# Mutating a nanobody against a DUF6054 family protein

The target is a DUF6054 family protein from Carnobacterium.

Target sequence: MAHFTKTITADYNEILNMLDTTIRNFGVSVKLVAENAVTVEKVEVTTRVYEKLFLRSSSYASISLTVIGNQEEVIISAIGAAGGEGLLNISWGAEKNFVTRLEKALIDQGF

Starting nanobody, numbered sequentially along the chain: EVQLVESGGGLVQAGGSLRLSCVASGIIVSKRTLAWYRQPPGNERDWVATIRGDKTNYADSVKGRFTVSRDNAKNTLYLQMNSLEPEDTATYYCWDLKLNIWGQGTLVTVSS

Folding the sequences together gives this model.
């Protein structure tokens, strides 16, 4: 199971944009497939699910993001999962790579 | 309307230098987190460098060779690229974090 949680000092909407840009640049097959957002009191919570399709194996890796915060402090929770309808319908570690690449990108860009 | 327009790309021999420009309108460059990305032919778009306030961050592959800077009077972001290698061949894009907008890109080709 691949996941990370990170708390950072940053603007909530900017982190949403940074995450979206970063994840979409992992490949042309990466798509935002679900999104929901709610506000509880002064705290915003956005959930987004991205999928990356692997055509050779007819399989998918997904990353579920939950971003919680305000304009000063943000919690990022990312959980990876894999699945598909390929011949074996098994994970090839794609979800771990997906989540690990995202975490590294945050660190490298100074987040 | 907000626009980012890249320029300065071209053909250069390995070991050479180029400076890319990203002219912004509708935003104030000095108040923004801006970044350079590049997309090599047939590959994914890769992060190159980010400038936020006085802080700059660089991808490992370009550290020591590339420098990002701003000219506030011209409202322009620059990428100075030195010691260019064929692996630096790509279309280079300017990106604004707050609005999540991109320029059209400028092509850099480094020949051996």
């Amino acid at each position: 199971m691949a996941h990370f949680t990170k708390t950072i000092t940053a603007d909530y909407n900017e982190i949403l944009n940074m995450l979206d840009t970063t994840i979409r640049n992992f490949g042309v097959s990466v798509k935002l497939v679900a999104e929901n957002a709610v506000t509880v009191e002064k705290v915003e919570v956005t959930t987004r699910v991205y999928e990356k399709l692997f055509l050779r194996s007819s399989s998918y890796a997904s990353i579920s993001l939950t971003v919680i915060g305000n304009q000063e402090e943000v919690i990022i929770s990312a959980i990876g999962a894999a699945g598909g309808e390929g011949l074996l319908n098994i994970s090839w570690g794609a979800e771990k790579n997906f989540v690990t690449r995202l975490e590294k990108a945050l660190i490298d860009q100074g987040f | 309307e907000v626009q980012l327009v890249e320029s300065g790309g071209g053909l250069v021999q390995a070991g050479g230098s180029l400076r890319l420009s990203c002219v912004a309108s509708g935003i104030i460059v000095s108040k923004r987190t801006l970044a350079w990305y590049r997309q090599p032919p047939g590959n994914e778009r890769d992060w190159v460098a980010t400038i936020r306030g006085d802080k700059t961050n660089y991808a490992d592959s370009v550290k020591g060779r590339f420098t990002v800077s701003r000219d506030n009077a011209k409202n322009t972001l620059y990428l100075q690229m030195n010691s260019l290698e064929p692996e630096d061949t790509a279309t280079y894009y300017c990106w604004d974090l707050k609005l999540n907008i991109w320029g059209q890109g400028t092509l850099v080709t480094v020949s051996s």

All structures and outcomes here are computed rather than measured, and each change in binding reflects how a structure prediction model judged that variant's interface.

## Trial 1: lysine in place of Asn57

Lysine in place of the nanobody's Asn57, in CDR2, ranked far worse than the starting design, which remained the template. Asn57 had rested against the target's Gln109, and with lysine there the model could not place the nanobody reliably. A long, charged side chain may fit poorly where a short, neutral amide sat.

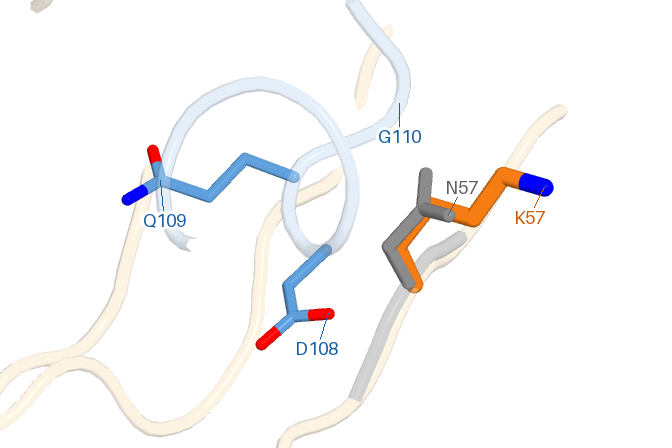
Lysine (orange) in place of Asn57 (gray), laid onto the template's pose, with the target's Asp108, Gln109 and Gly110 in blue. Only one of the repeated predictions is pictured each time, with dashes for its possible hydrogen bonds; the discussion ignores those that don't recur across predictions.

## Trial 2: isoleucine in place of Lys55, threonine in place of Asn100

With isoleucine at 55 in CDR2 and threonine at 100 in CDR3, the design underperformed badly in silico and was dropped. Lys55 had only grazed the target's Gly110, while Asn100 had touched its Asn17 and hydrogen-bonded to its Thr21. No dependable complex emerged, and either mutation could have been responsible.

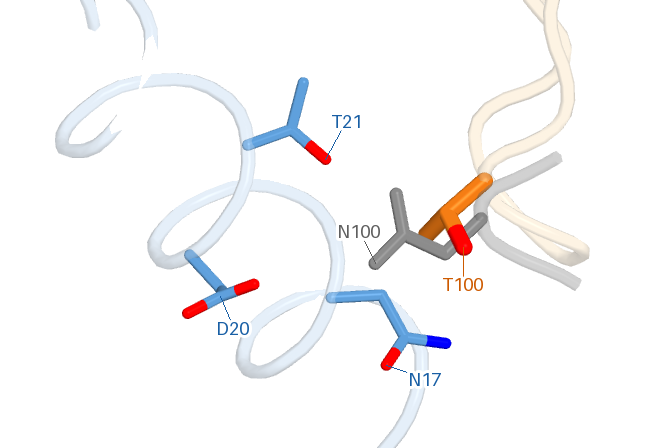
Threonine in place of Asn100, near the target's Asn17, Asp20 and Thr21.

## Trial 3: glycine in place of Arg52, tyrosine in place of Leu99

Glycine at 52 in CDR2, together with tyrosine at 99 in CDR3, left the nanobody far less likely to bind, by the model. Both original residues had looked peripheral: Arg52 brushed the target's Gly110 and Phe111, and Leu99 its Asn17. Yet the variant had no clear predicted binding mode, so the template stayed.

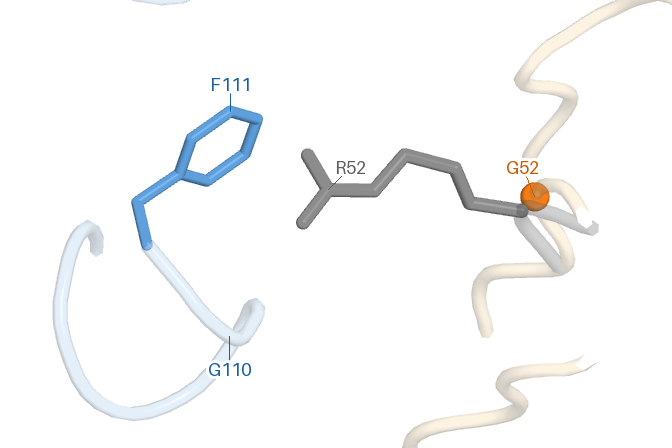
Glycine in place of Arg52, laid onto the template's pose beside the target's Gly110 and Phe111.

## Trial 4: aspartate in place of Asn57, phenylalanine in place of Leu97

Aspartate at 57 and phenylalanine at 97 ranked far worse, and neither was kept. In CDR3, Leu97 had lain against the target's helical Glu14, Asn17 and Met18, with its backbone hydrogen-bonded to Asn17. The model could not settle on the variant's position. Aspartate might have been repelled by the target's nearby Asp108, or the ring might have fitted poorly, but the pair could not be separated.

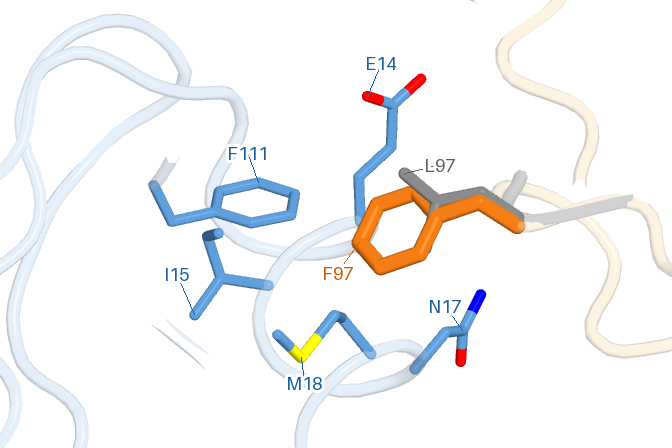
Phenylalanine in place of Leu97, laid onto the template's pose near the target's Glu14, Asn17, Met18 and Phe111.

## Trial 5: histidine in place of Leu97

Histidine at 97 ranked about level with the template and did not replace it. It kept the contacts with the target's Glu14 and Met18 and the backbone bond to Asn17, though it no longer nestled against that residue.

Elsewhere, hydrogen bonds formed from the nanobody's Thr33 to Glu14, its Arg45 backbone to Asn25, and its Arg52 to the backbone of Thr9. Meanwhile its Asn100 lost the bond to Thr21, and its Glu44 left Gly27. Gains and losses apparently canceled.

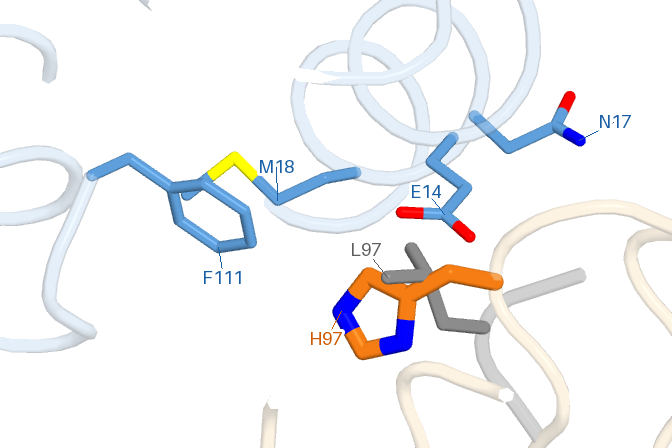
Histidine in place of Leu97, with the target's Glu14, Asn17, Met18 and Phe111.

## Trial 6: glycine in place of Arg52

On its own, glycine at 52 underperformed the template by a wide margin in silico and was discarded. The predicted pose was again unreliable, so this mutation was sufficient to account for trial 3. Arginine's faint contact with the target's Gly110 and Phe111 hardly explains such a drop; glycine may also have made CDR2 too flexible.

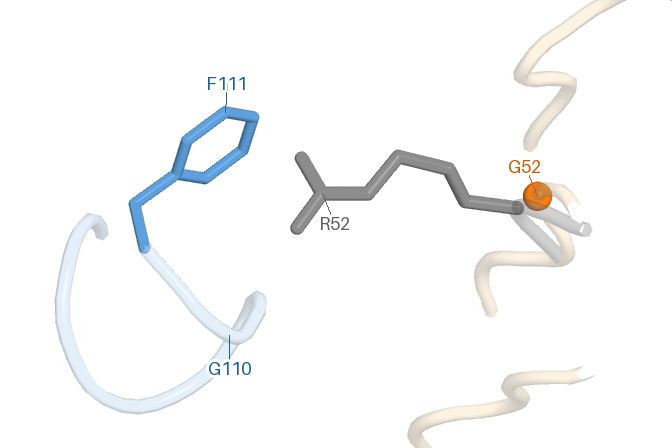
Glycine in place of Arg52 as a single mutation, overlaid on the template's pose by the target's Gly110 and Phe111.

## Trial 7: alanine in place of Leu97

Alanine at 97 made the nanobody more likely to bind, by the model, and this variant became the template. It still touched the target's Glu14 and kept the backbone bond to Asn17, but gave up leucine's packing against Asn17 and Met18.

The nanobody's Thr33 gained a hydrogen bond to Glu14, its Arg45 backbone bonded to Asn25, and its Glu44 reached Val28, while its Asn100 lost the bond to Thr21. Removing leucine may have let the surfaces settle together differently. Histidine had brought similar bonds without a benefit, however, so those bonds are only a partial explanation.

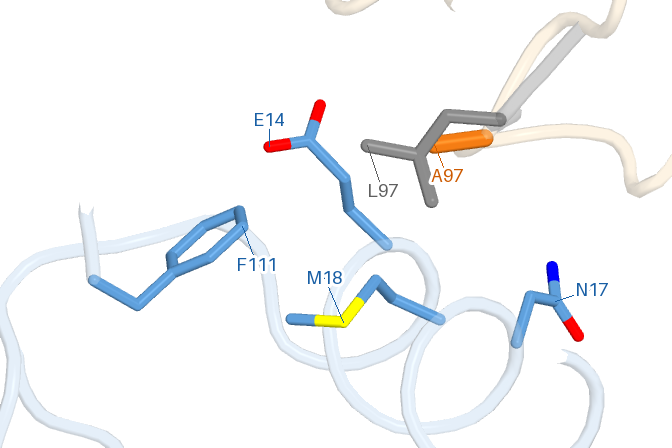
Alanine in place of Leu97, facing the target's Glu14, Asn17, Met18 and Phe111.

## Trial 8: tyrosine in place of Leu99

Tyrosine at 99 left the ranking essentially unchanged and was not carried forward. Like leucine, it only skimmed the target's Asn17. This CDR3 position seems to lie at the rim, where a larger ring neither helps nor interferes.

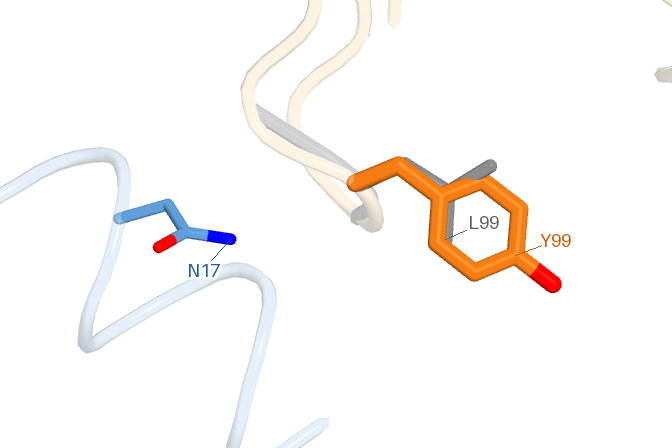
Tyrosine in place of Leu99, near the target's Asn17.

## Trial 9: lysine in place of Ala97

With lysine at 97, the design ranked far below the template, which kept its alanine. Alanine had touched the target's Glu14, so a positive charge might have seemed a natural partner, but the model found no convincing complex. The site also borders the target's Met18 and Phe111, and burying a charge beside those nonpolar side chains could be costly.

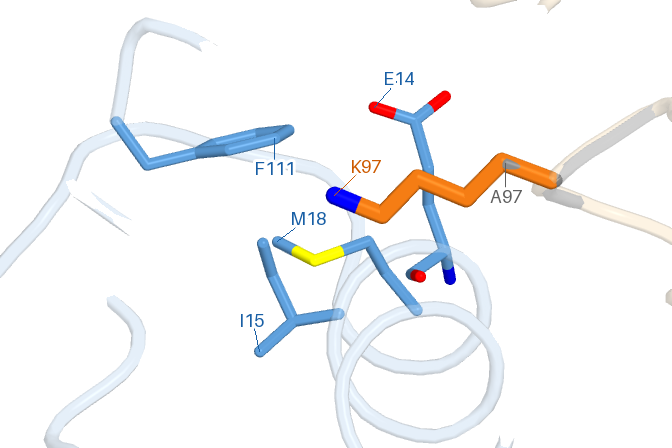
Lysine in place of Ala97, laid onto the template's pose near the target's Glu14, Ile15, Met18 and Phe111.

## Trial 10: tryptophan in place of Ala97

Tryptophan at 97 was far less likely to bind, by the model, and was rejected. Alanine's snug position by the target's Glu14 and Asn17 gave way to an uncertain placement of the whole nanobody. The site had accepted histidine's single ring, so tryptophan's broad, fused rings may have been too much for it.

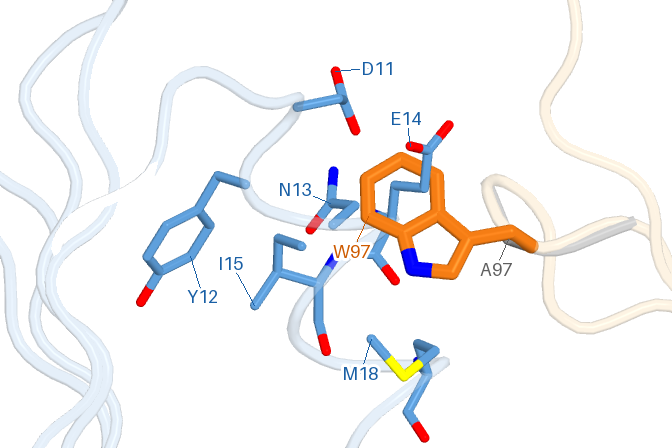
Tryptophan in place of Ala97, overlaid on the template's pose near the target's Asn13, Glu14, Ile15 and Met18.

## Trial 11: lysine in place of Ile28, leucine in place of Ala97

Lysine at 28 in CDR1, combined with a return to leucine at 97, underperformed heavily in silico, leaving the template as it was. Leucine regained its packing against the target's Asn17 and Met18, but the links from the nanobody's Thr33 to Glu14, Glu44 to Val28 and Arg45 to Asn25 vanished.

Undoing trial 7 probably explains part of the drop. Neither residue at 28 touched the target consistently, so any effect of the lysine was presumably indirect.

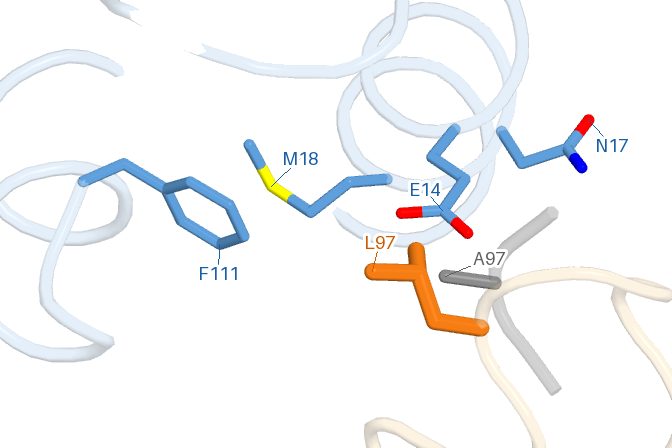
Leucine in place of Ala97, with the target's Glu14, Asn17, Met18 and Phe111.

## Trial 12: isoleucine in place of Thr33, glutamate in place of Ala97

Isoleucine at 33 in CDR1 and glutamate at 97 together ranked far worse and were set aside. Both original residues had met the target's Glu14, threonine through a hydrogen bond, and the variant could not be docked with any certainty. Isoleucine lacks threonine's hydroxyl, and glutamate would bring like charges together, but neither mutation was tested alone.

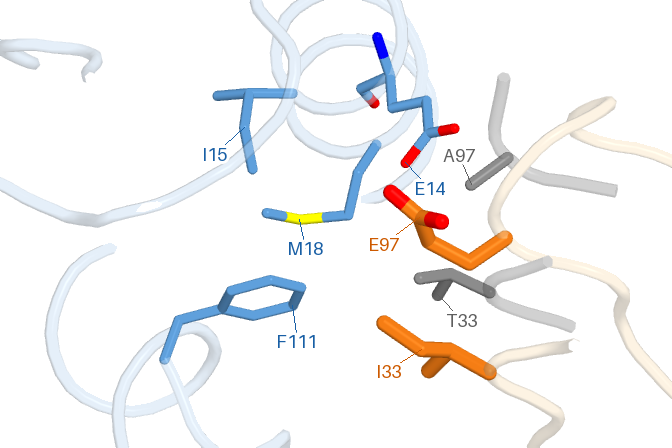
Glutamate in place of Ala97 and isoleucine in place of Thr33, near the target's Glu14, Ile15, Met18 and Phe111.

## Trial 13: proline in place of Thr33, serine in place of Asn100

Proline at 33 and serine at 100 outperformed the template in silico, and both were carried forward. Proline pressed against the target's Glu14 where threonine had hydrogen-bonded, showing that this bond was dispensable. Serine preserved asparagine's contact with the target's Asn17.

The nanobody's Arg52 gained a hydrogen bond to the backbone of Gln109, while its Asn57 lost one to the backbone of Asp108 and its Ala97 drew away from Glu14. A stiffer backbone at 33 or a smaller side chain at 100 may have improved the fit, but the credit belongs to the pair.

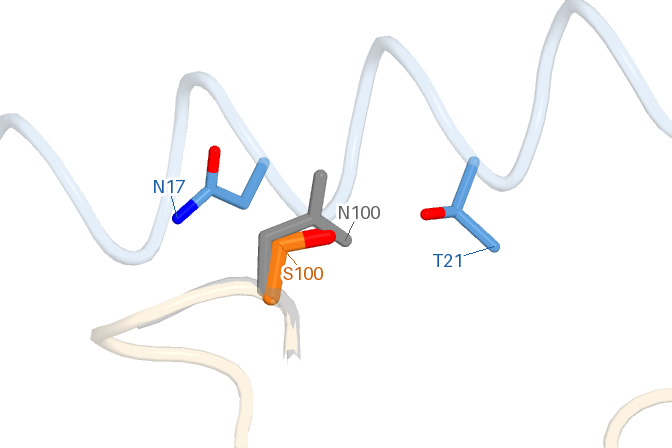
Serine in place of Asn100, beside the target's Asn17 and Thr21.

## Trial 14: glutamine in place of Arg52, glutamate in place of Ser100

By the model, glutamine at 52 with glutamate at 100 was much less likely to bind, and the template stood. Arg52 had been bonded to the target's Gln109 backbone and leaning on Phe111, while Ser100 touched its Asn17. The variant had no trustworthy pose. Glutamine's shorter reach could have mattered, as could a new negative charge near the target's Asp20.

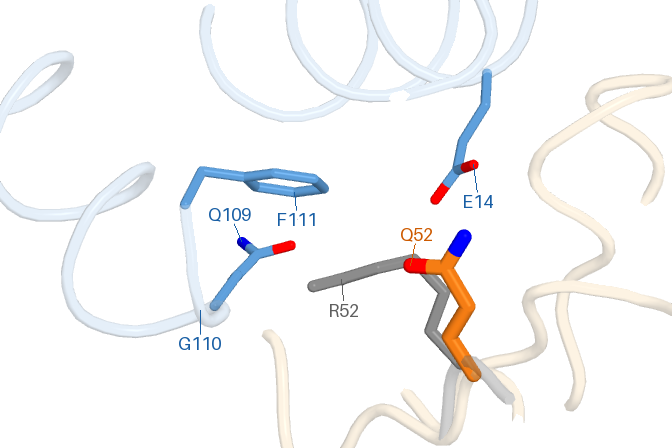
Glutamine in place of Arg52, laid onto the template's pose near the target's Glu14, Gln109, Gly110 and Phe111.

## Trial 15: tyrosine in place of Ala97

Tyrosine at 97 ranked better and was taken into the template. Alanine had been contributing only its backbone bond to the target's Asn17. Tyrosine kept that bond, fitted against Glu14, Met18 and Phe111, and hydrogen-bonded to Gln109. The nanobody's Lys98 also gained packing and a salt bridge with Glu14, and its Glu44 met Asn25.

Tyrosine seems to suit this site because its ring covers nonpolar surface while its hydroxyl can reach a polar partner. Phenylalanine lacks that hydroxyl, though trial 4 used an earlier template and a second mutation, so it offers no clean comparison.

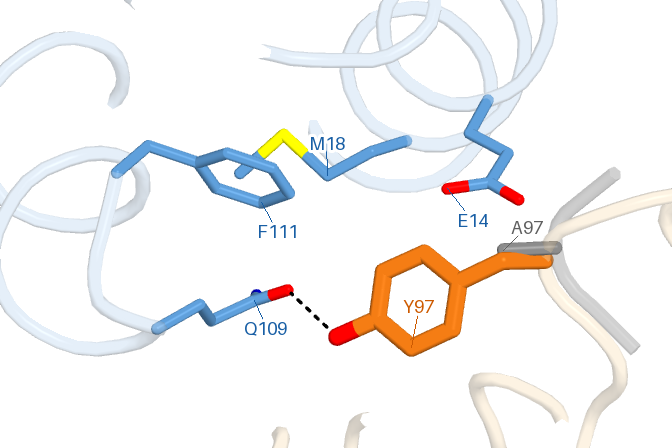
Tyrosine in place of Ala97, among the target's Glu14, Met18, Gln109 and Phe111.

## Trial 16: methionine in place of Trp95, lysine in place of Tyr97

Methionine at 95 and lysine at 97, both in CDR3, underperformed severely in silico and were not kept. Trp95 had covered the target's Asn17, Met18 and Thr21, and Tyr97 had spanned the gap from Glu14 to Gln109. Without the two rings, the model could not position the nanobody reliably. Lysine had already fared poorly at 97, so methionine's own effect remains unknown.

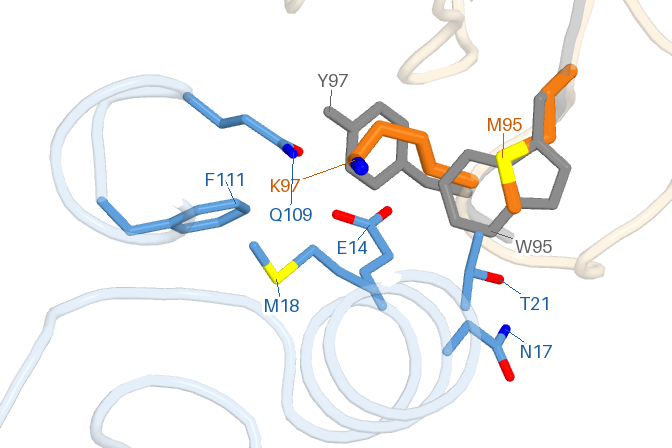
Lysine in place of Tyr97 and methionine in place of Trp95, laid onto the template's pose near the target's Glu14, Asn17, Met18, Thr21, Gln109 and Phe111.

## The final design and what the target wants

The best design came from trial 15 and differed from the start by Pro33, Tyr97 and Ser100. It ranked far better than the starting nanobody, and the model was confident in its interface.

Final sequence: EVQLVESGGGLVQAGGSLRLSCVASGIIVSKRPLAWYRQPPGNERDWVATIRGDKTNYADSVKGRFTVSRDNAKNTLYLQMNSLEPEDTATYYCWDYKLSIWGQGTLVTVSS

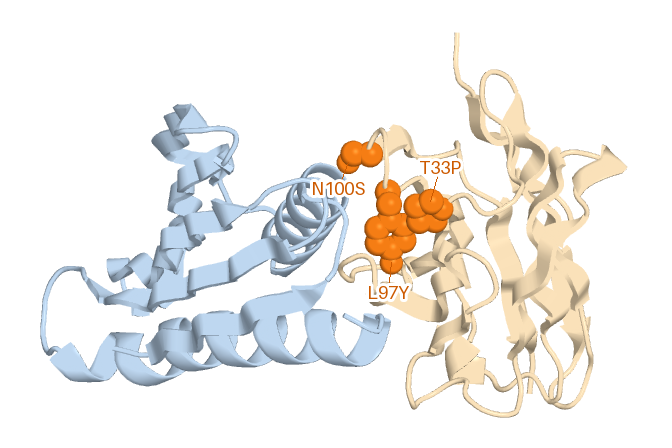
The final complex, with the target in pale blue, the nanobody in pale orange and the side chains that differ from the start as orange spheres.

The predictions favor a binder that covers the target's helical face from Glu14 to Asn25 and also reaches Asp108 through Phe111. At the nanobody's position 97, they favor tyrosine, which joins those patches and keeps the backbone bond to Asn17. Beside it, the positive Lys98 pairs with Glu14. Proline at 33 and a small, polar serine at 100 are favored as a pair, while 99 accepts leucine or tyrosine.

In CDR2, the predictions favor keeping the long Arg52 against the target's Gln109 backbone and Phe111, and the neutral Asn57 against Gln109. The rest of the modelled interface is largely aromatic, with the nanobody's Trp95, Tyr37 and Trp102 around Thr21 and its Trp47 on Asp108 and Gln109. Its Glu44 lies against Asn25 and Gly27, and its Asp60 forms a salt bridge with Lys104. None of these supporting positions was mutated alone.

The clearest things to avoid, by the model, are lysine or tryptophan at 97, glycine at 52 and lysine at 57. Acidic residues at 57, 97 and 100 are also suspect, though each was tried only alongside another mutation.